The starting design is a nanobody directed at a putative polyglutamine synthesis accessory protein from Actinomycetes.

Target: MAYLPEVSAATAGALAERIAGTVRPADLVVVSVHWGSNWGHEVPDEHVEFAHALVDAGVHVVHGHSSHHPRPVERYRGRLILYGCGDLIDDYEGIGGQETYRPELRLLHLPTLDAATGELRRLRLVPVRMRRMRLQPATPAEAGWLADLLDALGRPSGTRFIRTPEGVLTLR

Starting nanobody: EVQLQASGGGLVQAGGSLRLSCAASRSYLSIGETGWYRQAPGKQRELVASITILGYTTYPDSVKGRFAISRDNAENTVYLQMNSLKPEDTAVYYCNTRDITYEEFWGQGTQVTVSS

Co-folded model of the target and the binder:
């Protein structure tokens, strides 16, 4: 685990150079970043610049985490950037004051990557509801709400989701 | 301001080899891919090879298996090893990179001529 005093294109490049000697040709590289606040949908320009620089350096997935709700999903140069995934199973059920984010609604993230190139072939998001430390299927209305949220958040980058009859969100 | 110096071009017989070098005028942080492009008379510039900071490479089918790009992190220099050269590889070869400010830099071209 590495601590970065700030996120920027420069720090992404420096990180990539630091780990380059350990990367083998057959590796797929995922960088998991703890960044940003626990609440709020806005992604700072610096985070976008950092994520894009990591992908440009050869990283196949950028996995951002800290938020208790979804943040934008981006496909950049054929690669997956998740700016915030929310929670899945935890004991934060019923956190007061943040109900508009609907933190009980969660997403299981299922990316499929090309083994040779690391390009994102498919992303499925399975909507679930956290209740009493257990995951339950989301209702059609809840899945629709999450789909609409993700489409609104992804509009600047052209990210759109299609909801299957089974309630799964598929990146278009 | 970063300037790229491409070198290593020349005249070579078909089947021969050349090694091109692309060196920066000063130290800089690249943001992404560094690549070699070529342009033959009357044709559009085309990618020949690229390499990322992490070392992942890309080649078009026309040169795959014959050309190899590599990066010397200590020297901030990128090389293109060209083997089994063909007359259709004749072109001006350019190197290209982008620094952390997203500014794109192109080297001066180096002529590669492959005689049959």
């Amino acid at each position: 685990m590495a601590y970065l005093p700030e996120v920027s294109a420069a720090t992404a490049g420096a990180l990539a150079e630091r780990i380059a000697g350990t990367v083998r040709p057959a590796d797929l590289v995922v960088v998991s970043v703890h960044w940003g606040s626990n609440w709020g949908h806005e992604v700072p320009d610096e985070h976008v610049e950092f994520a894009h620089a990591l992908v440009d350096a050869g990283v196949h997935v950028v996995h951002g985490h800290s938020s208790h709700h979804p943040r934008p999903v981006e496909r950049y140069r054929g690669r997956l950037i998740l700016y915030g995934c929310g929670d899945l199973i935890d004991d934060y059920e019923g956190i007061g004051g943040q109900e508009t984010y609907r933190p009980e609604l969660r997403l299981l993230h299922l990316p499929t990557l090309d083994a040779a190139t690391g390009e994102l072939r498919r992303l499925r998001l399975v909507p679930v509801r956290m209740r009493r430390m257990r995951l339950q299927p989301a209702t059609p209305a809840e899945a629709g709400w999450l789909a609409d949220l993700l489409d609104a958040l992804g509009r600047p980058s052209g990210t759109r989701f299609i909801r299957t009859p089974e309630g799964v969100l598929t990146l278009r | 301001e970063v300037q790229l110096q491409a070198s290593g071009g020349g005249l070579v017989q078909a089947g021969g080899s050349l090694r091109l070098s692309c060196a920066a005028s000063r130290s800089y942080l690249s943001i992404g891919e560094t690549g070699w492009y070529r342009q033959a008379p009357g044709k559009q510039r085309e990618l020949v090879a690229s390499i990322t900071i992490l070392g992942y490479t890309t080649y078009p089918d026309s040169v795959k298996g014959r050309f190899a790009i590599s990066r010397d992190n200590a020297e901030n220099t990128v090389y293109l090893q060209m083997n089994s050269l063909k007359p259709e590889d004749t072109a001006v070869y350019y190197c290209n990179t982008r620094d952390i400010t997203y500014e794109e830099f192109w080297g001066q071209g180096t002529q590669v001529t492959v005689s049959s």

Nothing here was measured: all structures and effects are computed predictions. Residues are numbered sequentially along each chain, not by an antibody scheme.

The nanobody's CDR2 lies across two target helices and their adjoining loops. Its I53 and L54 form backbone hydrogen bonds with target A57, L54 nestles into a hydrophobic patch, and Y56 lies alongside. Binder E33 and R71 form salt bridges with target R77 and E17, respectively.

Every mutation is in the binder, and each mutant is compared with the parent sequence, the best design so far.

## Mutant 1

State how G32R/E33D in CDR1 alters the predicted interaction with the target.

Result: It is greatly diminished, and no reliable pose emerges. G32 only grazed target D56 and A57, while E33 paired with target R77. Arginine may crowd the site, or the shorter aspartate may fall short; the effects cannot be separated.

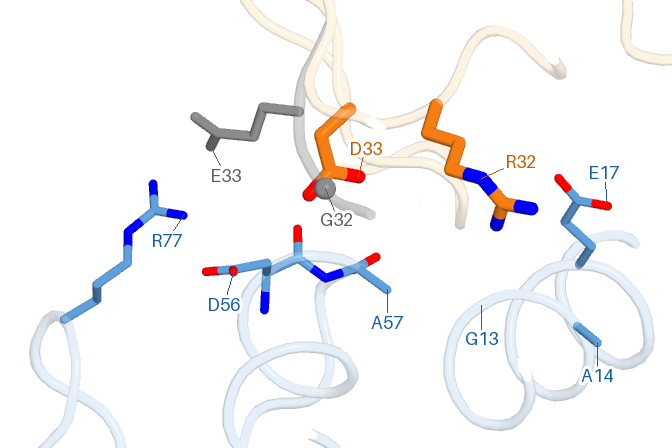
G32R/E33D laid onto the parent's pose near target D56, A57 and R77, with old side chains gray, new ones orange and target residues blue. In every panel, a dashed line is a polar contact in that particular model; only those that persist from model to model count as bonds in the text.

## Mutant 2

Assess whether G32V alone damages predicted binding.

Result: It does, severely. Valine adds branched bulk where glycine skimmed target D56 and A57, but the model cannot place this mutant confidently, so the cause is unclear.

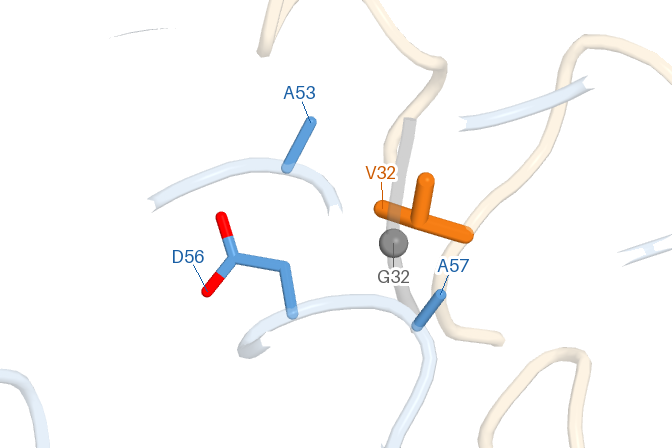
G32V with target A53, D56 and A57.

## Mutant 3

Does L54M in CDR2 impair modelled binding?

Result: Yes, badly, leaving no dependable pose. Leucine fitted among target A16, I19, A20, V29 and A57 through V59. Methionine is also hydrophobic, so leucine's branched shape probably matters.

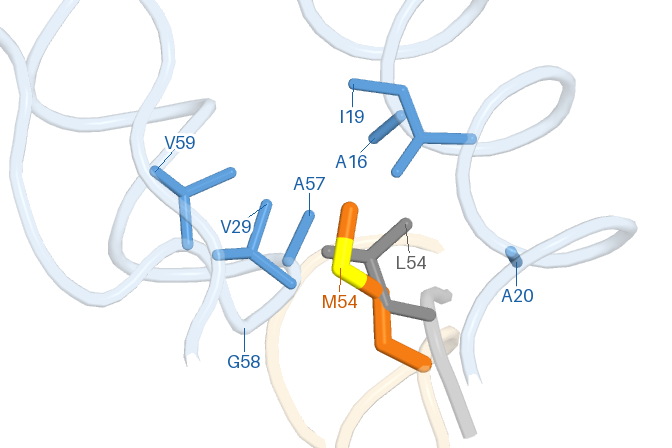
L54M with target A16, I19, A20 and V59.

## Mutant 4

State how Y56F in CDR2 alters the computed interaction.

Result: It is enhanced, and Y56F is carried forward. The ring still meets target V23, V29, G58 and H60, giving up only the hydroxyl's hydrogen bond to the target D27 backbone. That bond may not have repaid the cost of stripping water from the hydroxyl.

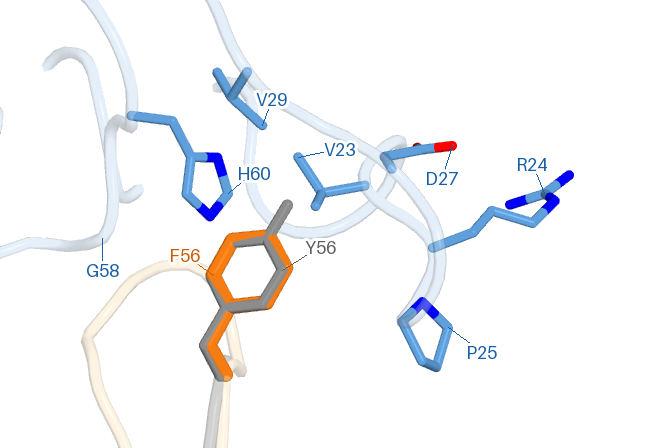
Y56F with target V23, D27, V29 and H60.

## Mutant 5

Assess whether G32V/Y102K, in CDR1 and CDR3, damages predicted binding.

Result: It doesn't; binding improves, and both mutations join the parent sequence. V32 now rests against target D56 and A57. Y102 had hydrogen-bonded to target D56, whereas K102 bonds to target H52 and lies along Y76. Binder R98 gains a salt bridge with D56 and a hydrogen bond to Y76. Since G32V fared poorly before, its effect evidently depends on context.

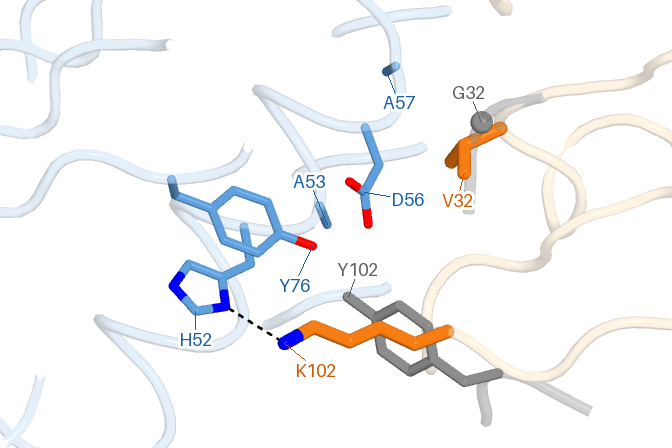
G32V/Y102K with target H52, D56, A57 and Y76.

## Mutant 6

Does T52N in CDR2 impair expected binding?

Result: No; it is about the same, and T52 stays. Asparagine keeps contact with target A57 and G58 but loses threonine's hydrogen bond to the A57 backbone. Binder R71 also loses its salt bridge, so neither bond seems essential.

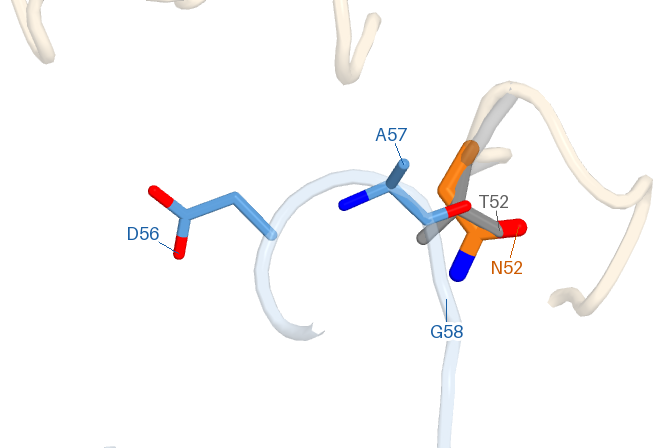
T52N with target A57 and G58.

## Mutant 7

State how T52Y/F56N alters the modelled interaction.

Result: It is sharply diminished. Y52 reaches target D56, and N56 hydrogen-bonds to target G58 and H60, but the ring's contacts with target V23 and V29 vanish, as does binder I53's backbone bond. New polar bonds apparently cannot compensate, though either mutation could be responsible.

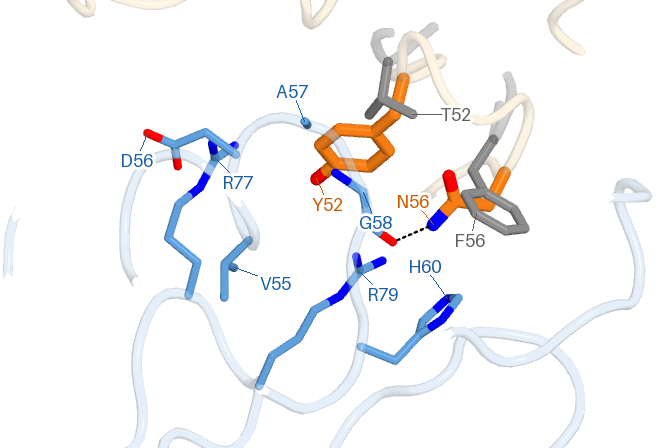
T52Y/F56N with target D56, A57, G58 and H60.

## Mutant 8

Assess whether L54F damages predicted binding.

Result: It does; binding suffers. Phenylalanine keeps leucine's partners and adds target V23, yet binder positions 53 and 54 both lose their backbone bonds to target A57. The larger ring may push the loop out of position.

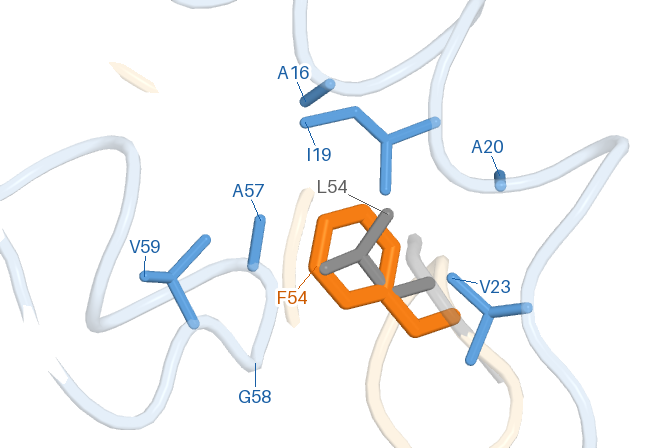
L54F with target I19, V23, A57 and V59.

## Mutant 9

Does F56R impair computed binding?

Result: Yes, heavily, and no trustworthy pose remains. A flexible, charged side chain is probably a poor substitute for a flat ring against target V23, V29 and H60.

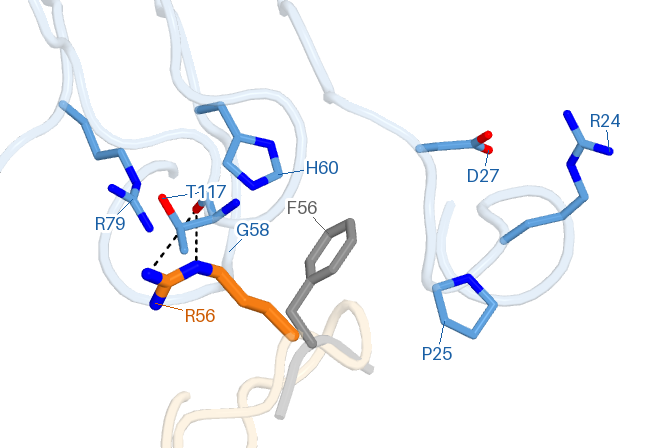
F56R with target D27, G58 and H60.

## Mutant 10

State how the reversion K102Y alters the predicted interaction.

Result: It is greatly diminished. Tyrosine returns to target D56, abandoning H52 and Y76. Binder V32 loses its contacts, and binder E33 its salt bridge. This isolates lysine's value when V32 is present, and suggests that tyrosine and valine compete for room near D56.

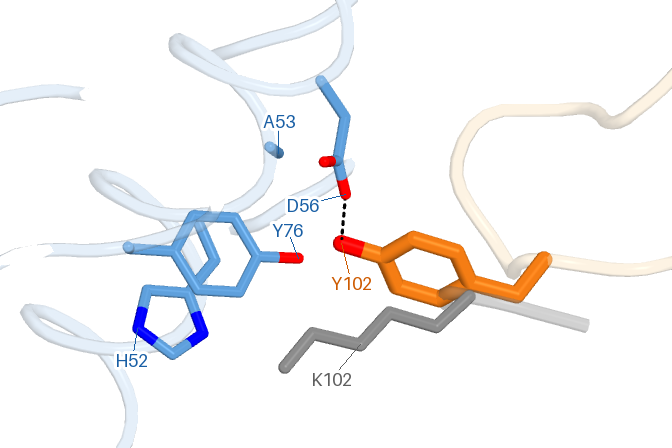
K102Y with target H52, D56 and Y76.

## Mutant 11

Assess whether I53L/F56I in CDR2 damages modelled binding.

Result: It does, markedly. L53 preserves isoleucine's contacts with target A16, E17 and A57, but I56 reaches only target G58 and H60, missing V23, D27 and V29. Losing the ring is the likelier cause, although neither mutation is tested alone.

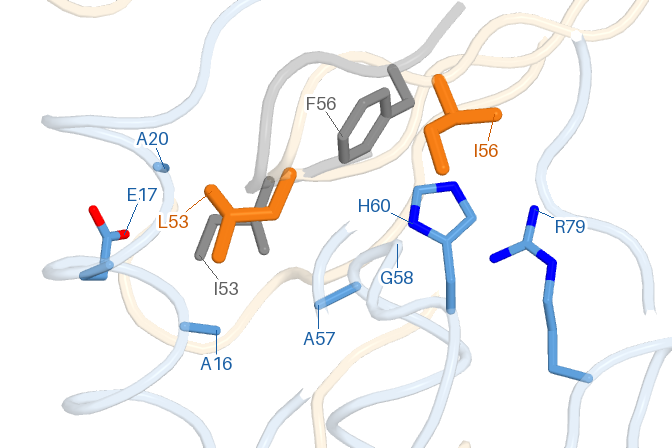
I53L/F56I with target A16, E17, G58 and H60.

## Mutant 12

Does F56T impair predicted binding?

Result: Yes, severely; the model finds no convincing placement. Small, polar threonine presumably cannot span the surface from target V23 to H60 as phenylalanine does.

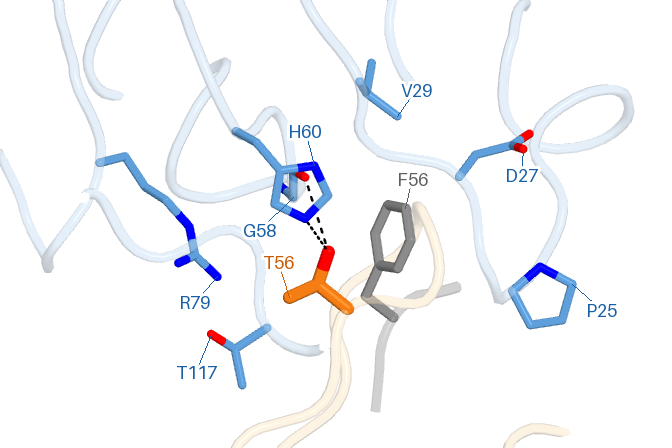
F56T with target D27, V29 and H60.

## Mutant 13

State how L54Q/I100L, in CDR2 and CDR3, alters the computed interaction.

Result: It is much diminished, with no reliable pose. Glutamine brings a polar amide to leucine's hydrophobic patch, a plausible cause. However, I100L also reshapes a side chain that touched target A9 and A10, and may contribute.

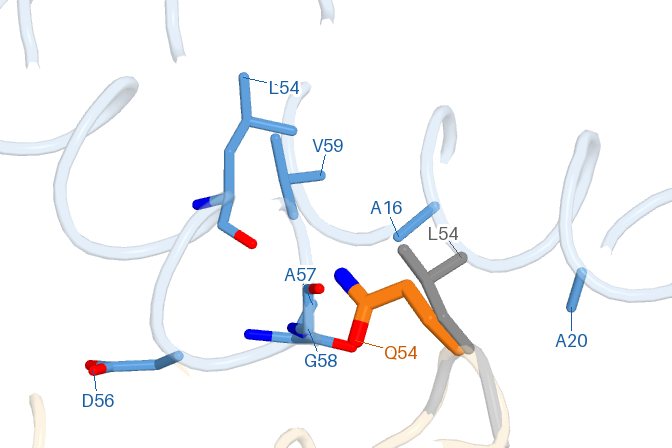
L54Q laid onto the parent's pose, with target A16, A20, A57 and V59.

## Mutant 14

Assess whether I100V damages predicted binding.

Result: It doesn't; binding improves greatly, and I100V enters the parent sequence. Valine keeps target A9 and exchanges A10 for A53, while binder S30 now touches target G13 and hydrogen-bonds to E17. The shorter side chain may let CDR1 settle closer, outweighing the loss of binder I53's backbone bond and R71's salt bridge.

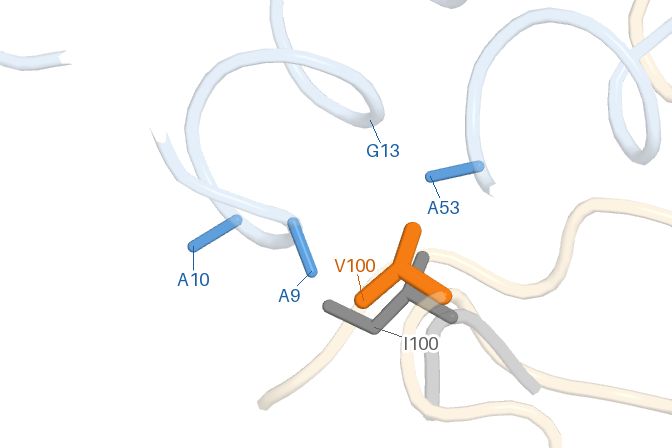
I100V with target A9, A10, G13 and A53.

## Mutant 15

Does E33S impair modelled binding?

Result: No; it is essentially intact, and the parent sequence keeps E33. Serine gives up the salt bridge with target R77 and merely brushes target D56, so that charge pair appears to add little.

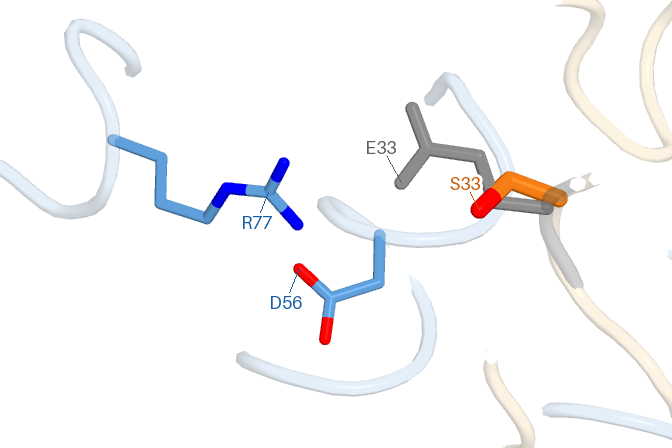
E33S with target D56 and R77.

## Mutant 16

State how V32Y alters the expected interaction.

Result: It is sharply diminished. Tyrosine leaves target A57, extends to G13 and A53, and hydrogen-bonds to the target A9 backbone. Binder S30 loses its contacts and V100 loses target A53, suggesting that the ring displaces its neighbors.

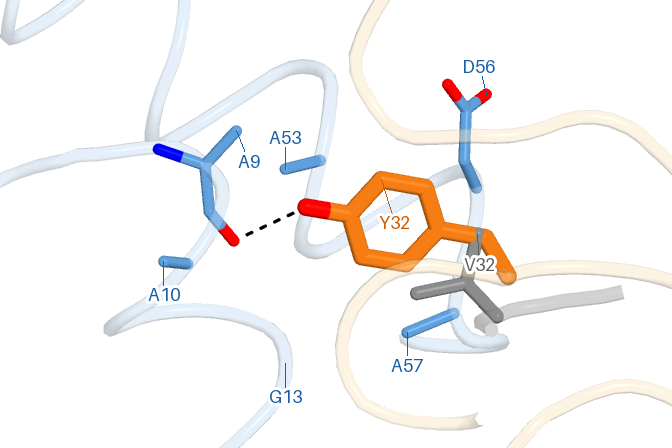
V32Y with target A9, G13, A53 and D56.

## Mutant 17

Assess whether L54F damages predicted binding now that V100 is present.

Result: It does; binding suffers again. The ring adds target V23 and V29, but position 54 once more loses its backbone bond to target A57. Extra hydrophobic contact seems not to make up for it.

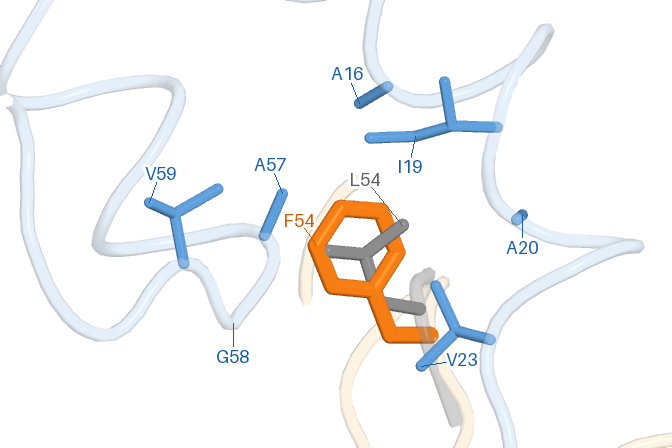
L54F with target I19, V23, A57 and V59.

## Mutant 18

Does V32F impair computed binding?

Result: Yes, greatly. Like tyrosine, phenylalanine trades target A57 for A9, G13 and A53, and binder S30 and V100 lose the same contacts. This points to the ring's bulk, rather than the hydroxyl, as the problem.

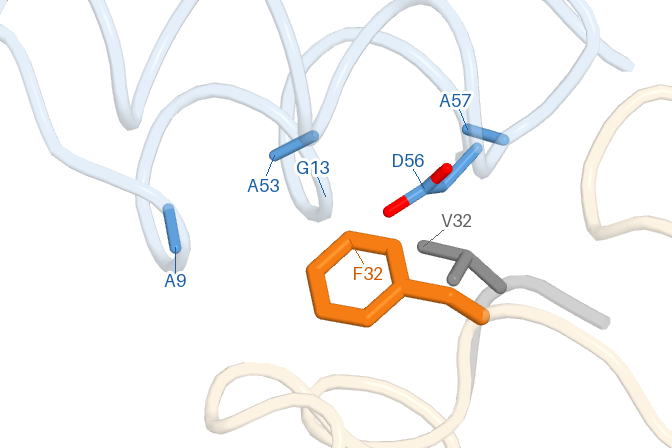
V32F with target A9, G13, A53 and D56.

## What the predictions favor

The best design is mutant 14, carrying G32V/Y56F/I100V/Y102K. It is predicted to bind far better than the start, with a confidently modelled interface.

Final nanobody: EVQLQASGGGLVQAGGSLRLSCAASRSYLSIVETGWYRQAPGKQRELVASITILGFTTYPDSVKGRFAISRDNAENTVYLQMNSLKPEDTAVYYCNTRDVTKEEFWGQGTQVTVSS

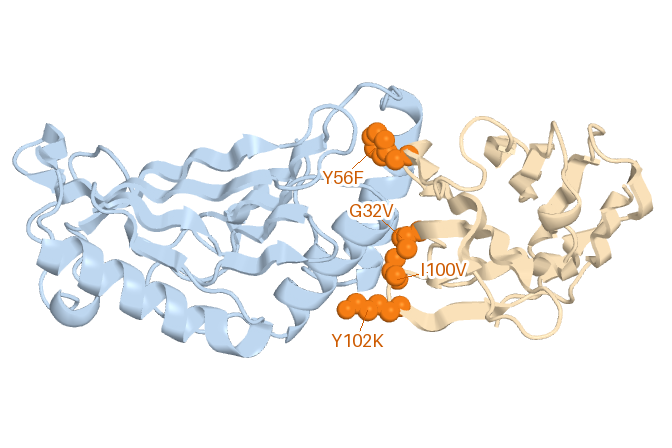
The final complex, with the target pale blue, the binder pale orange and side chains that differ from the start as orange spheres.

The predictions favor a hydrophobic CDR2 anchor: leucine at binder position 54, fitted among target A16, I19, A20 and V59 with its backbone bonded to A57, and phenylalanine at 56, spanning target V23, V29 and H60. They favor compact valines at 100, against target A9 and A53, and at 32, against target D56 and A57, the latter accompanied by lysine at 102 reaching target H52 and Y76. Binder S30 adds a hydrogen bond to target E17, while positions 33 and 52 tolerate serine and asparagine, respectively.

The changes to avoid are aromatic rings at 32, tyrosine at 102 alongside V32, methionine or phenylalanine at 54, and polar or charged replacements for the ring at 56. In these models, a close fit that preserves neighboring contacts matters more than added bulk.